Designing a minibinder against a mannose transporter IIB subunit

The surface this binder covers is formed by two helical stretches and their neighbouring loops on subunit IIB of a mannose-specific PTS transporter from Bacillota. The binder is a helical protein of 82 residues. All structures here are computed, so every effect on binding is a prediction rather than a measurement.

Target sequence: MIILTRVDHRLLHGQVAFSWTQAIGADCILIANDDVPKNEIRKTTIKLAKPQGVKLVIKSIQDSISALQSGVTDKYKLFIVVESIKDAYALAKACPEIKHINLGGIKAKEGTRSLGKAVNVLREEEELLKQLLAEQVEVEIRQVPADKKVAAKEVL

Starting binder: SEELFRRLRARARFAVRELAEGDPQILREGEEFTERFVAESKRNLDRYLRQGMTLEEIFYYLVDVFIERVVALGLEIKRRRQ

The two are predicted to dock like this:
Amino acid sequence: MIILTRVDHRLLHGQVAFSWTQAIGADCILIANDDVPKNEIRKTTIKLAKPQGVKLVIKSIQDSISALQSGVTDKYKLFIVVESIKDAYALAKACPEIKHINLGGIKAKEGTRSLGKAVNVLREEEELLKQLLAEQVEVEIRQVPADKKVAAKEVL
Amino acid sequence: SEELFRRLRARARFAVRELAEGDPQILREGEEFTERFVAESKRNLDRYLRQGMTLEEIFYYLVDVFIERVVALGLEIKRRRQ
């Protein structure tokens, strides 16, 4: 069962690994990313950040879609982490079971506008979020579980 | 507080052991780096607190910084041996 999909440009780090995993009761983390499976530095960093007692799976976007669609992940309380809105969009379009997206950390860069603390988006990313909202996907902004939830529909 | 740095040292040593996978040079240099990192972190504690960070936020931040640096250290050690 997919519990949460989080967008975080740092993917998995101590704050995410402990606070979110515990708060949502996840027993498996899927890192869905096209670079990490073939990038030994990033992969090692993510593996060292994993909380004890939680399964970690690292797959490309397409392999993640295939795994989710096959039902092999259905037995887990699954926490999905992606690095961008584009990747979250690709998963949600392919996997209708993705109904809740948390925007946790997206770095500011040229052309972005702030939607809240630590979340900065391009205009094309706003359009993807609007499409997800129109398909009844909950999109919300929080860095940690204790933060006040800000619904993306209220700031887009 | 002393508990923050006790937790940090324990977490860092665990990361070093996982990274090293039994490699004695990575273990030795990783443990030396751990003590230097903890000492540096103690010197910076008041600065983090003045920035409004809680002790728990400081812990997670320092673990993340440590992991990035120790992975880089491990790669440097392997590169030197070629």
């Amino acid at each position: 069962m997919i519990i949460l999909t989080r967008v975080d440009h740092r993917l998995l780090h101590g704050q995410v690994a402990f606070s979110w995993t515990q708060a949502i009761g996840a027993d498996c983390i899927l890192i869905a990313n096209d670079d990490v499976p073939k990038n030994e530095i990033r992969k090692t960093t993510i593996k060292l950040a994993k909380p004890q007692g939680v399964k970690l799976v690292i797959k490309s976007i397409q392999d993640s879609i295939s795994a989710l669609q096959s039902g092999v992940t259905d037995k887990y309380k699954l926490f999905i982490v992606v690095e961008s809105i584009k990747d979250a969009y690709a998963l949600a379009k392919a996997c209708p079971e993705i109904k809740h997206i948390n925007l946790g950390g997206i770095k500011a860069k040229e052309g972005t506008r702030s939607l809240g603390k630590a979340v900065n988006v391009l205009r094309e990313e706003e359009e993807l979020l609007k499409q997800l909202l129109a398909e009844q996907v909950e999109v919300e902004i929080r860095q940690v579980p204790a933060d006040k939830k800000v619904a993306a529909k209220e700031v887009l | 507080s002393e508990e923050l740095f006790r937790r940090l040292r324990a977490r860092a040593r665990f990361a070093v052991r996982e990274l090293a996978e039994g490699d004695p040079q990575i273990l030795r240099e990783g443990e030396e780096f751990t003590e230097r990192f903890v000492a540096e972190s103690k010197r910076n504690l008041d600065r983090y607190l003045r920035q409004g960070m809680t002790l728990e936020e400081i812990f997670y931040y320092l673990v993340d910084v440590f992991i990035e640096r120790v992975v880089a250290l491990g790669l440097e050690i392997k590169r030197r041996r070629q």

At the start, binder helix 3 lays Y60 against target G14, Q15 and F18, I67 against T45 and L48, V71 against T44, and L75 against I41, while D64 pairs with target R10. From helix 1, R11 and L19 reach target L48. Each mutant carries one substitution in the working design, the best binder so far, and only improvements are carried forward.

Is Y to N at position 60 tolerated without loss of predicted affinity?

Result: No, modelled affinity falls. The tyrosine spans target G14, Q15 and F18, whereas the smaller, polar asparagine meets only Q15, probably leaving the target's aromatic ring less covered.

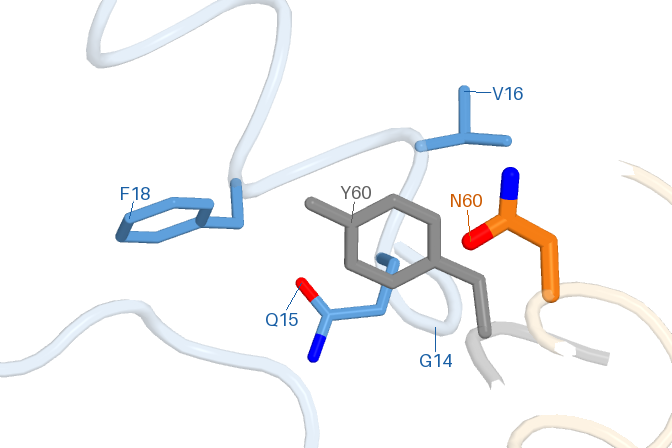
Y to N at position 60, with the old side chain gray, the new one orange, and target G14, Q15, V16 and F18 blue. The close-ups each come from a single predicted structure, whose polar contacts are dashed; the text follows the consensus of the predictions, so the two can differ.

Is R to E at position 36 a help, a hindrance, or neither?

Result: A predicted hindrance. Neither residue makes lasting contact with the target from this helix 2 site, so the contacts do not explain the cost of reversing the charge.

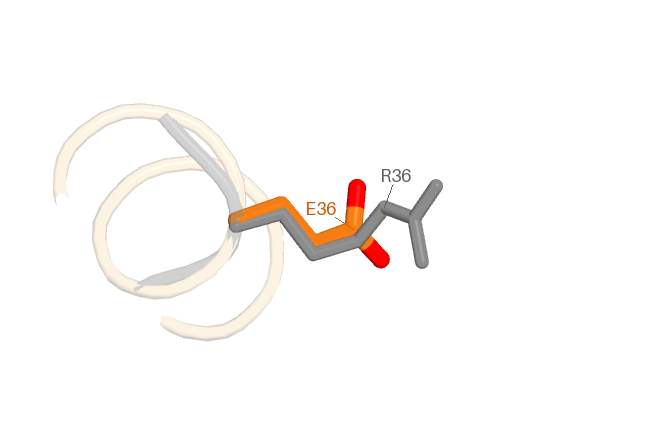
R to E at position 36, with the old binder laid onto the new pose and no target residue near enough to draw.

Would the mutant with Y to L at position 60 be preferred over the working design?

Result: No, the working design is expected to bind better. Leucine keeps a hydrophobic contact with target F18 but gives up G14 and Q15, suggesting that it is an imperfect stand-in for the flat ring.

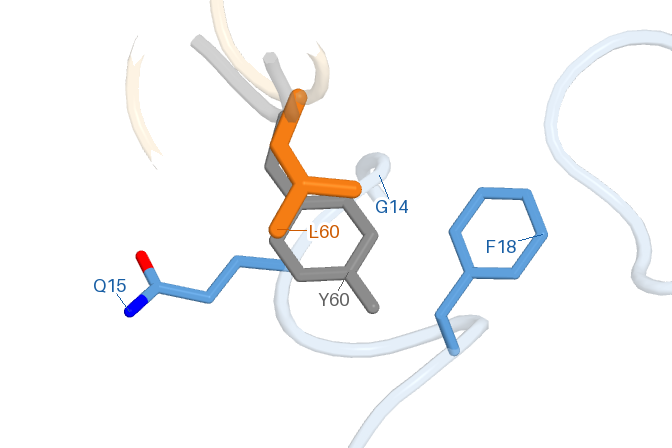
Y to L at position 60, beside target G14, Q15 and F18.

What consequence does E to D at position 68 have for binding?

Result: Predicted binding becomes weaker. This helix 3 glutamate has no stable target partner, and aspartate only grazes target T45. Aspartate's lower tendency to form helices may be responsible.

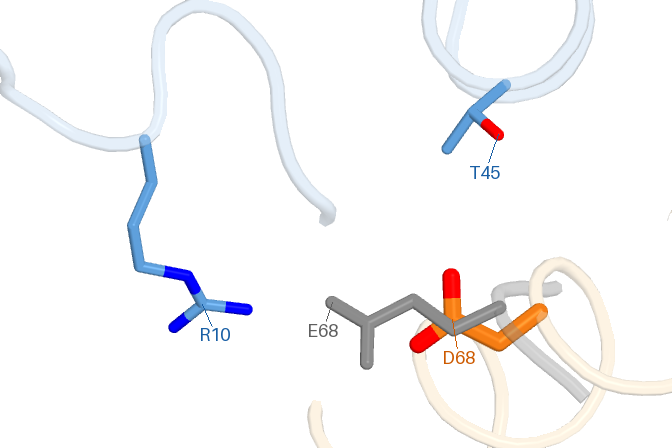
E to D at position 68, with target R10 and T45.

What is the verdict on Y to M at position 60?

Result: Unfavourable, with weaker computed binding. Methionine retains target Q15 but loses G14 and F18. A flexible chain seems to cover this patch less well than a rigid ring.

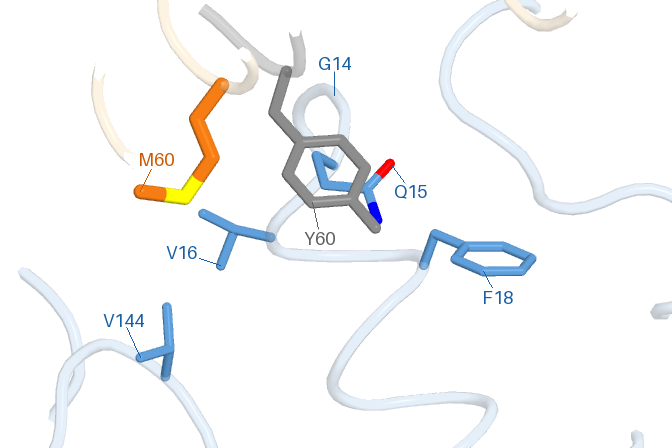
Y to M at position 60, near target G14, Q15, V16 and F18.

Is L to I at position 19 tolerated without loss of predicted affinity?

Result: No, modelled affinity drops sharply. Leucine rests on target L48, while the mutant cannot be placed reliably on the target. Branching closer to the backbone may spoil the fit of helix 1.

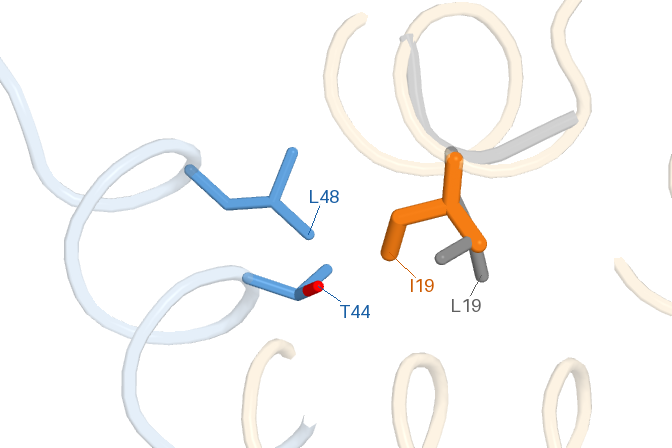
L to I at position 19, overlaid on the earlier design's pose, with target T44 and L48.

Does A to V at position 15 help binding, hinder it, or neither?

Result: It hinders predicted binding. On helix 1, alanine just brushes target L48, and valine presses against it. The fuller contact brings no gain, perhaps because valine crowds the site or suits the helix less.

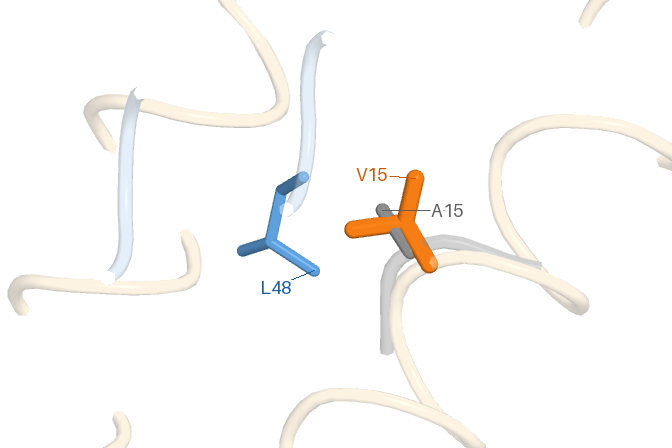
A to V at position 15, beside target L48.

Would E to F at position 18 be preferred for engaging the target?

Result: No, the working design is predicted to bind far better. The helix 1 glutamate lightly touches target L48, and with phenylalanine no dependable binding arrangement emerges. The ring may be too bulky here.

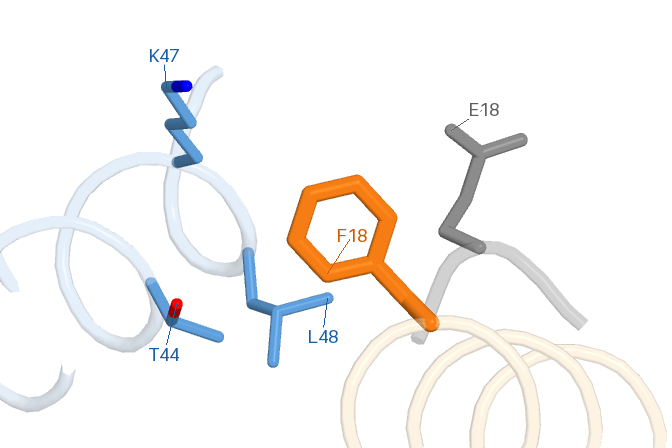
E to F at position 18, with target T44, K47 and L48.

What does F to I at position 59 do to binding?

Result: Computed binding becomes much weaker. Neither side chain contacts the target consistently, so the contacts offer no explanation. The phenylalanine may instead support helix 3 within the binder's fold.

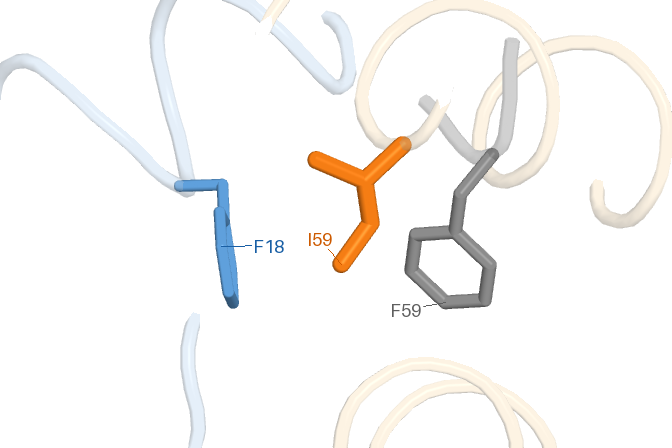
F to I at position 59, with target F18.

What is the verdict on R to V at position 11?

Result: Unfavourable, as predicted binding weakens. Arginine donates a hydrogen bond to the backbone of target L48. Valine cannot, and its new contact with target F18 apparently fails to compensate.

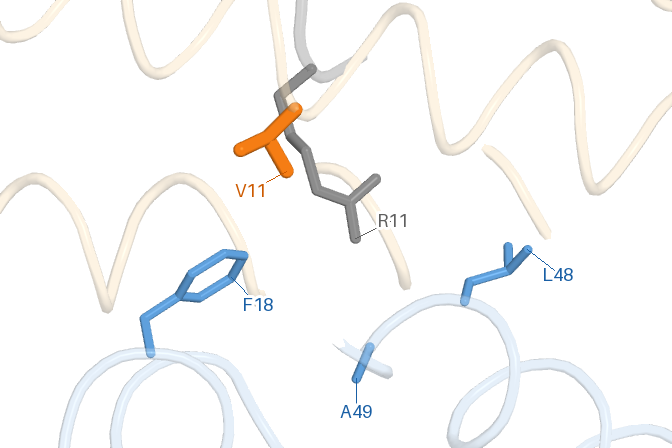
R to V at position 11, near target F18, L48 and A49.

Can the binder take I to M at position 67 without losing predicted affinity?

Result: No, the modelled loss is large. Isoleucine sits against target T45 and L48, whereas the mutant's placement is uncertain. The site may need a compact, branched shape as well as hydrophobicity.

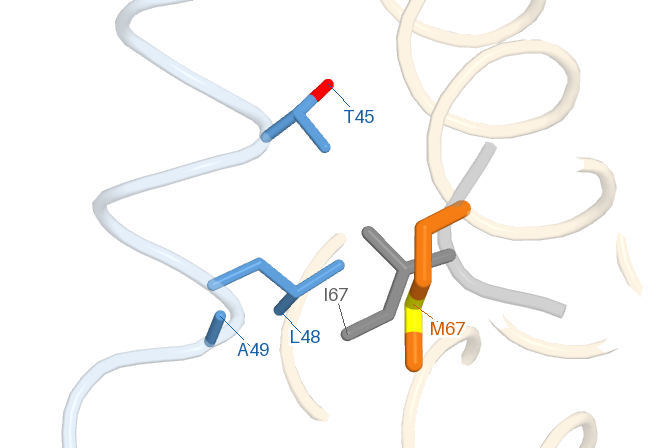
I to M at position 67, beside target T45, L48 and A49.

Is V to K at position 71 a help, a hindrance, or neither?

Result: A severe hindrance to predicted binding. Valine leans on target T44, and the lysine mutant finds no convincing position on the target. Burying a long, charged side chain here is probably costly.

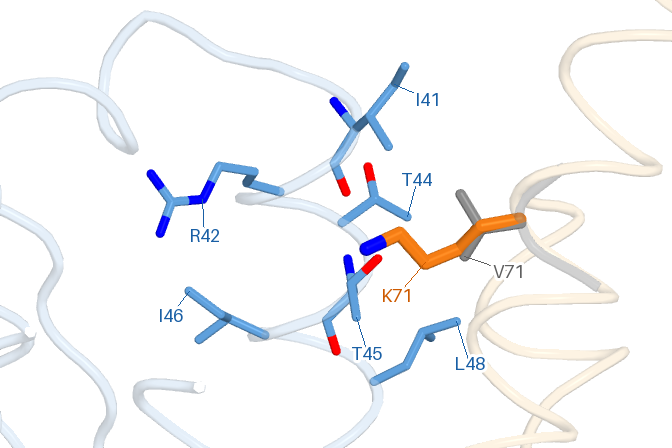
V to K at position 71, overlaid on the earlier design's pose, with target I41, T44, T45 and L48.

Would the mutant with E to P at position 68 be preferred over the working design?

Result: No, the working design is expected to bind better. Neither residue holds a target contact. Proline disrupts helices, so this outcome, like that for aspartate, suggests that position 68 helps keep helix 3 regular.

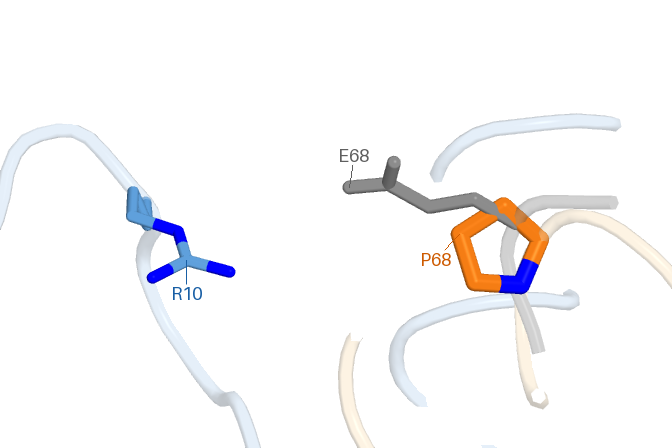
E to P at position 68, with target R10.

What consequence does V to I at position 71 have for binding?

Result: Predicted binding becomes much stronger. Isoleucine keeps valine's contact with target T44 and also reaches T45 and L48, so its extra carbon plausibly fills space without lysine's charge. Elsewhere, binder R11 gains contact with target F18 and hydrogen bonds to the backbone of A49 and K50, while binder L75 leaves target I41. This mutant becomes the working design.

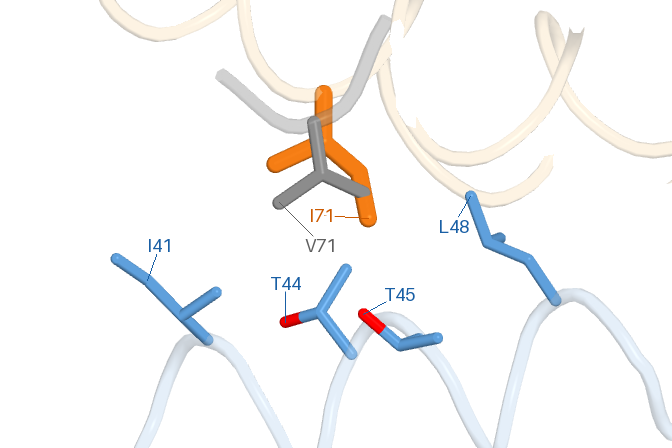
V to I at position 71, with target I41, T44, T45 and L48.

With I71 in place, what is the verdict on Y to L at position 60?

Result: Unfavourable, with weaker modelled binding. This time leucine meets target G14, Q15 and F18 just as tyrosine does, so lost partners cannot explain the outcome. The aromatic ring may simply fit them better.

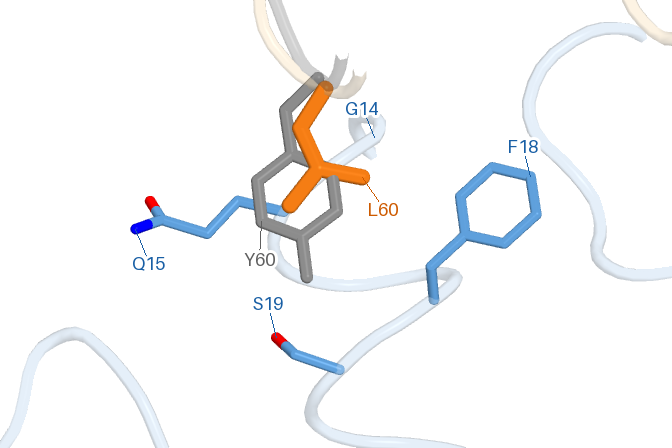
Y to L at position 60, beside target G14, Q15, F18 and S19.

Is R to H at position 11 tolerated without loss of predicted affinity?

Result: Yes, and computed affinity even improves greatly. Histidine keeps the contact with target F18 and the hydrogen bond to the L48 backbone, though it drops those to A49 and K50. Binder F14 now meets target K50, and binder V63 meets target F18. A compact ring that can hydrogen bond, as valine cannot, may let the surfaces settle closer. The substitution joins I71 in the working design.

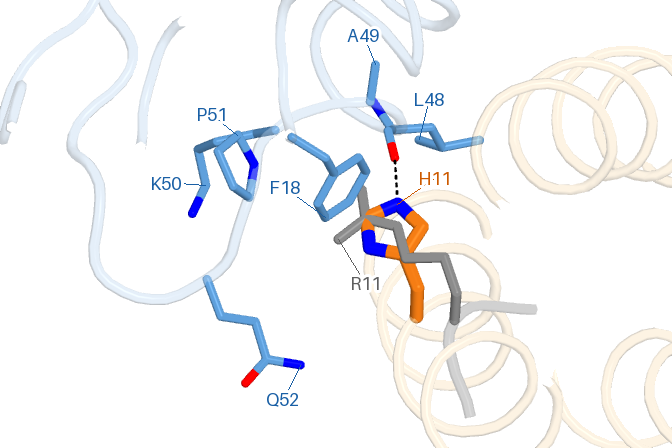
R to H at position 11, near target F18, L48, A49 and K50.

Does D to H at position 64 help binding, hinder it, or neither?

Result: It hinders predicted binding. Aspartate forms a salt bridge with target R10 and a hydrogen bond to the G14 backbone. Histidine loses both and merely skims R10, while binder V63 parts from target F18. The negative charge likely matters here.

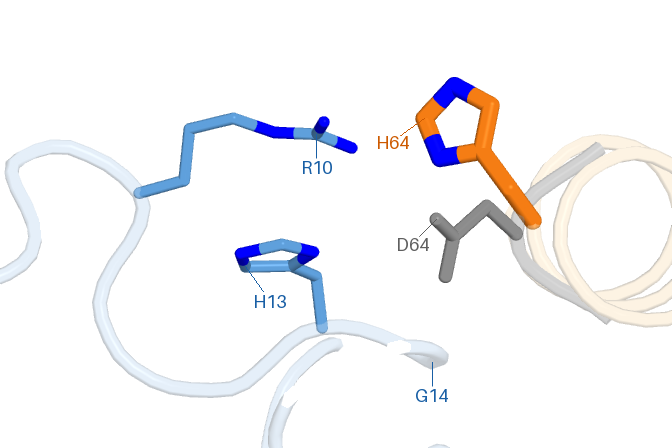
D to H at position 64, with target R10, H13 and G14.

The best design overall combines V to I at position 71 with R to H at position 11. It is predicted to bind far better than the starting binder, and its interface is modelled with confidence.

Final binder: SEELFRRLRAHARFAVRELAEGDPQILREGEEFTERFVAESKRNLDRYLRQGMTLEEIFYYLVDVFIERVIALGLEIKRRRQ

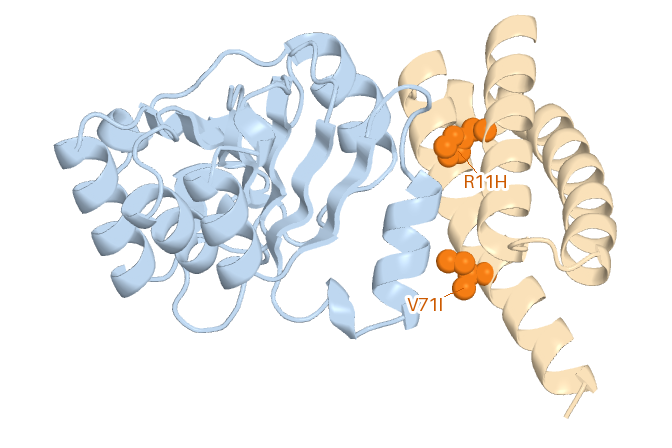
The whole final complex, with the target pale blue, the binder pale orange, and side chains that differ from the start as orange spheres.

Against this target, the predictions favour closely fitted hydrophobic cover around L48 and F18. Isoleucines at binder positions 67 and 71 cover the helix bearing target T44, T45 and L48, while binder F14, A15, E18 and L19 surround L48. Target F18 is met by binder F59, V63 and Y60, where tyrosine outperforms every replacement tried. The favoured polar anchors are an acid at position 64, facing target R10, and histidine at position 11, linking target F18 and the L48 backbone.

The predictions discourage lysine at binder position 71, methionine at 67, a bulky ring at 18, and branching near the backbone at 11, 15, 19 or 59. They also argue against helix-weakening residues at 68 and charge reversal at 36, although neither position steadily touches the target.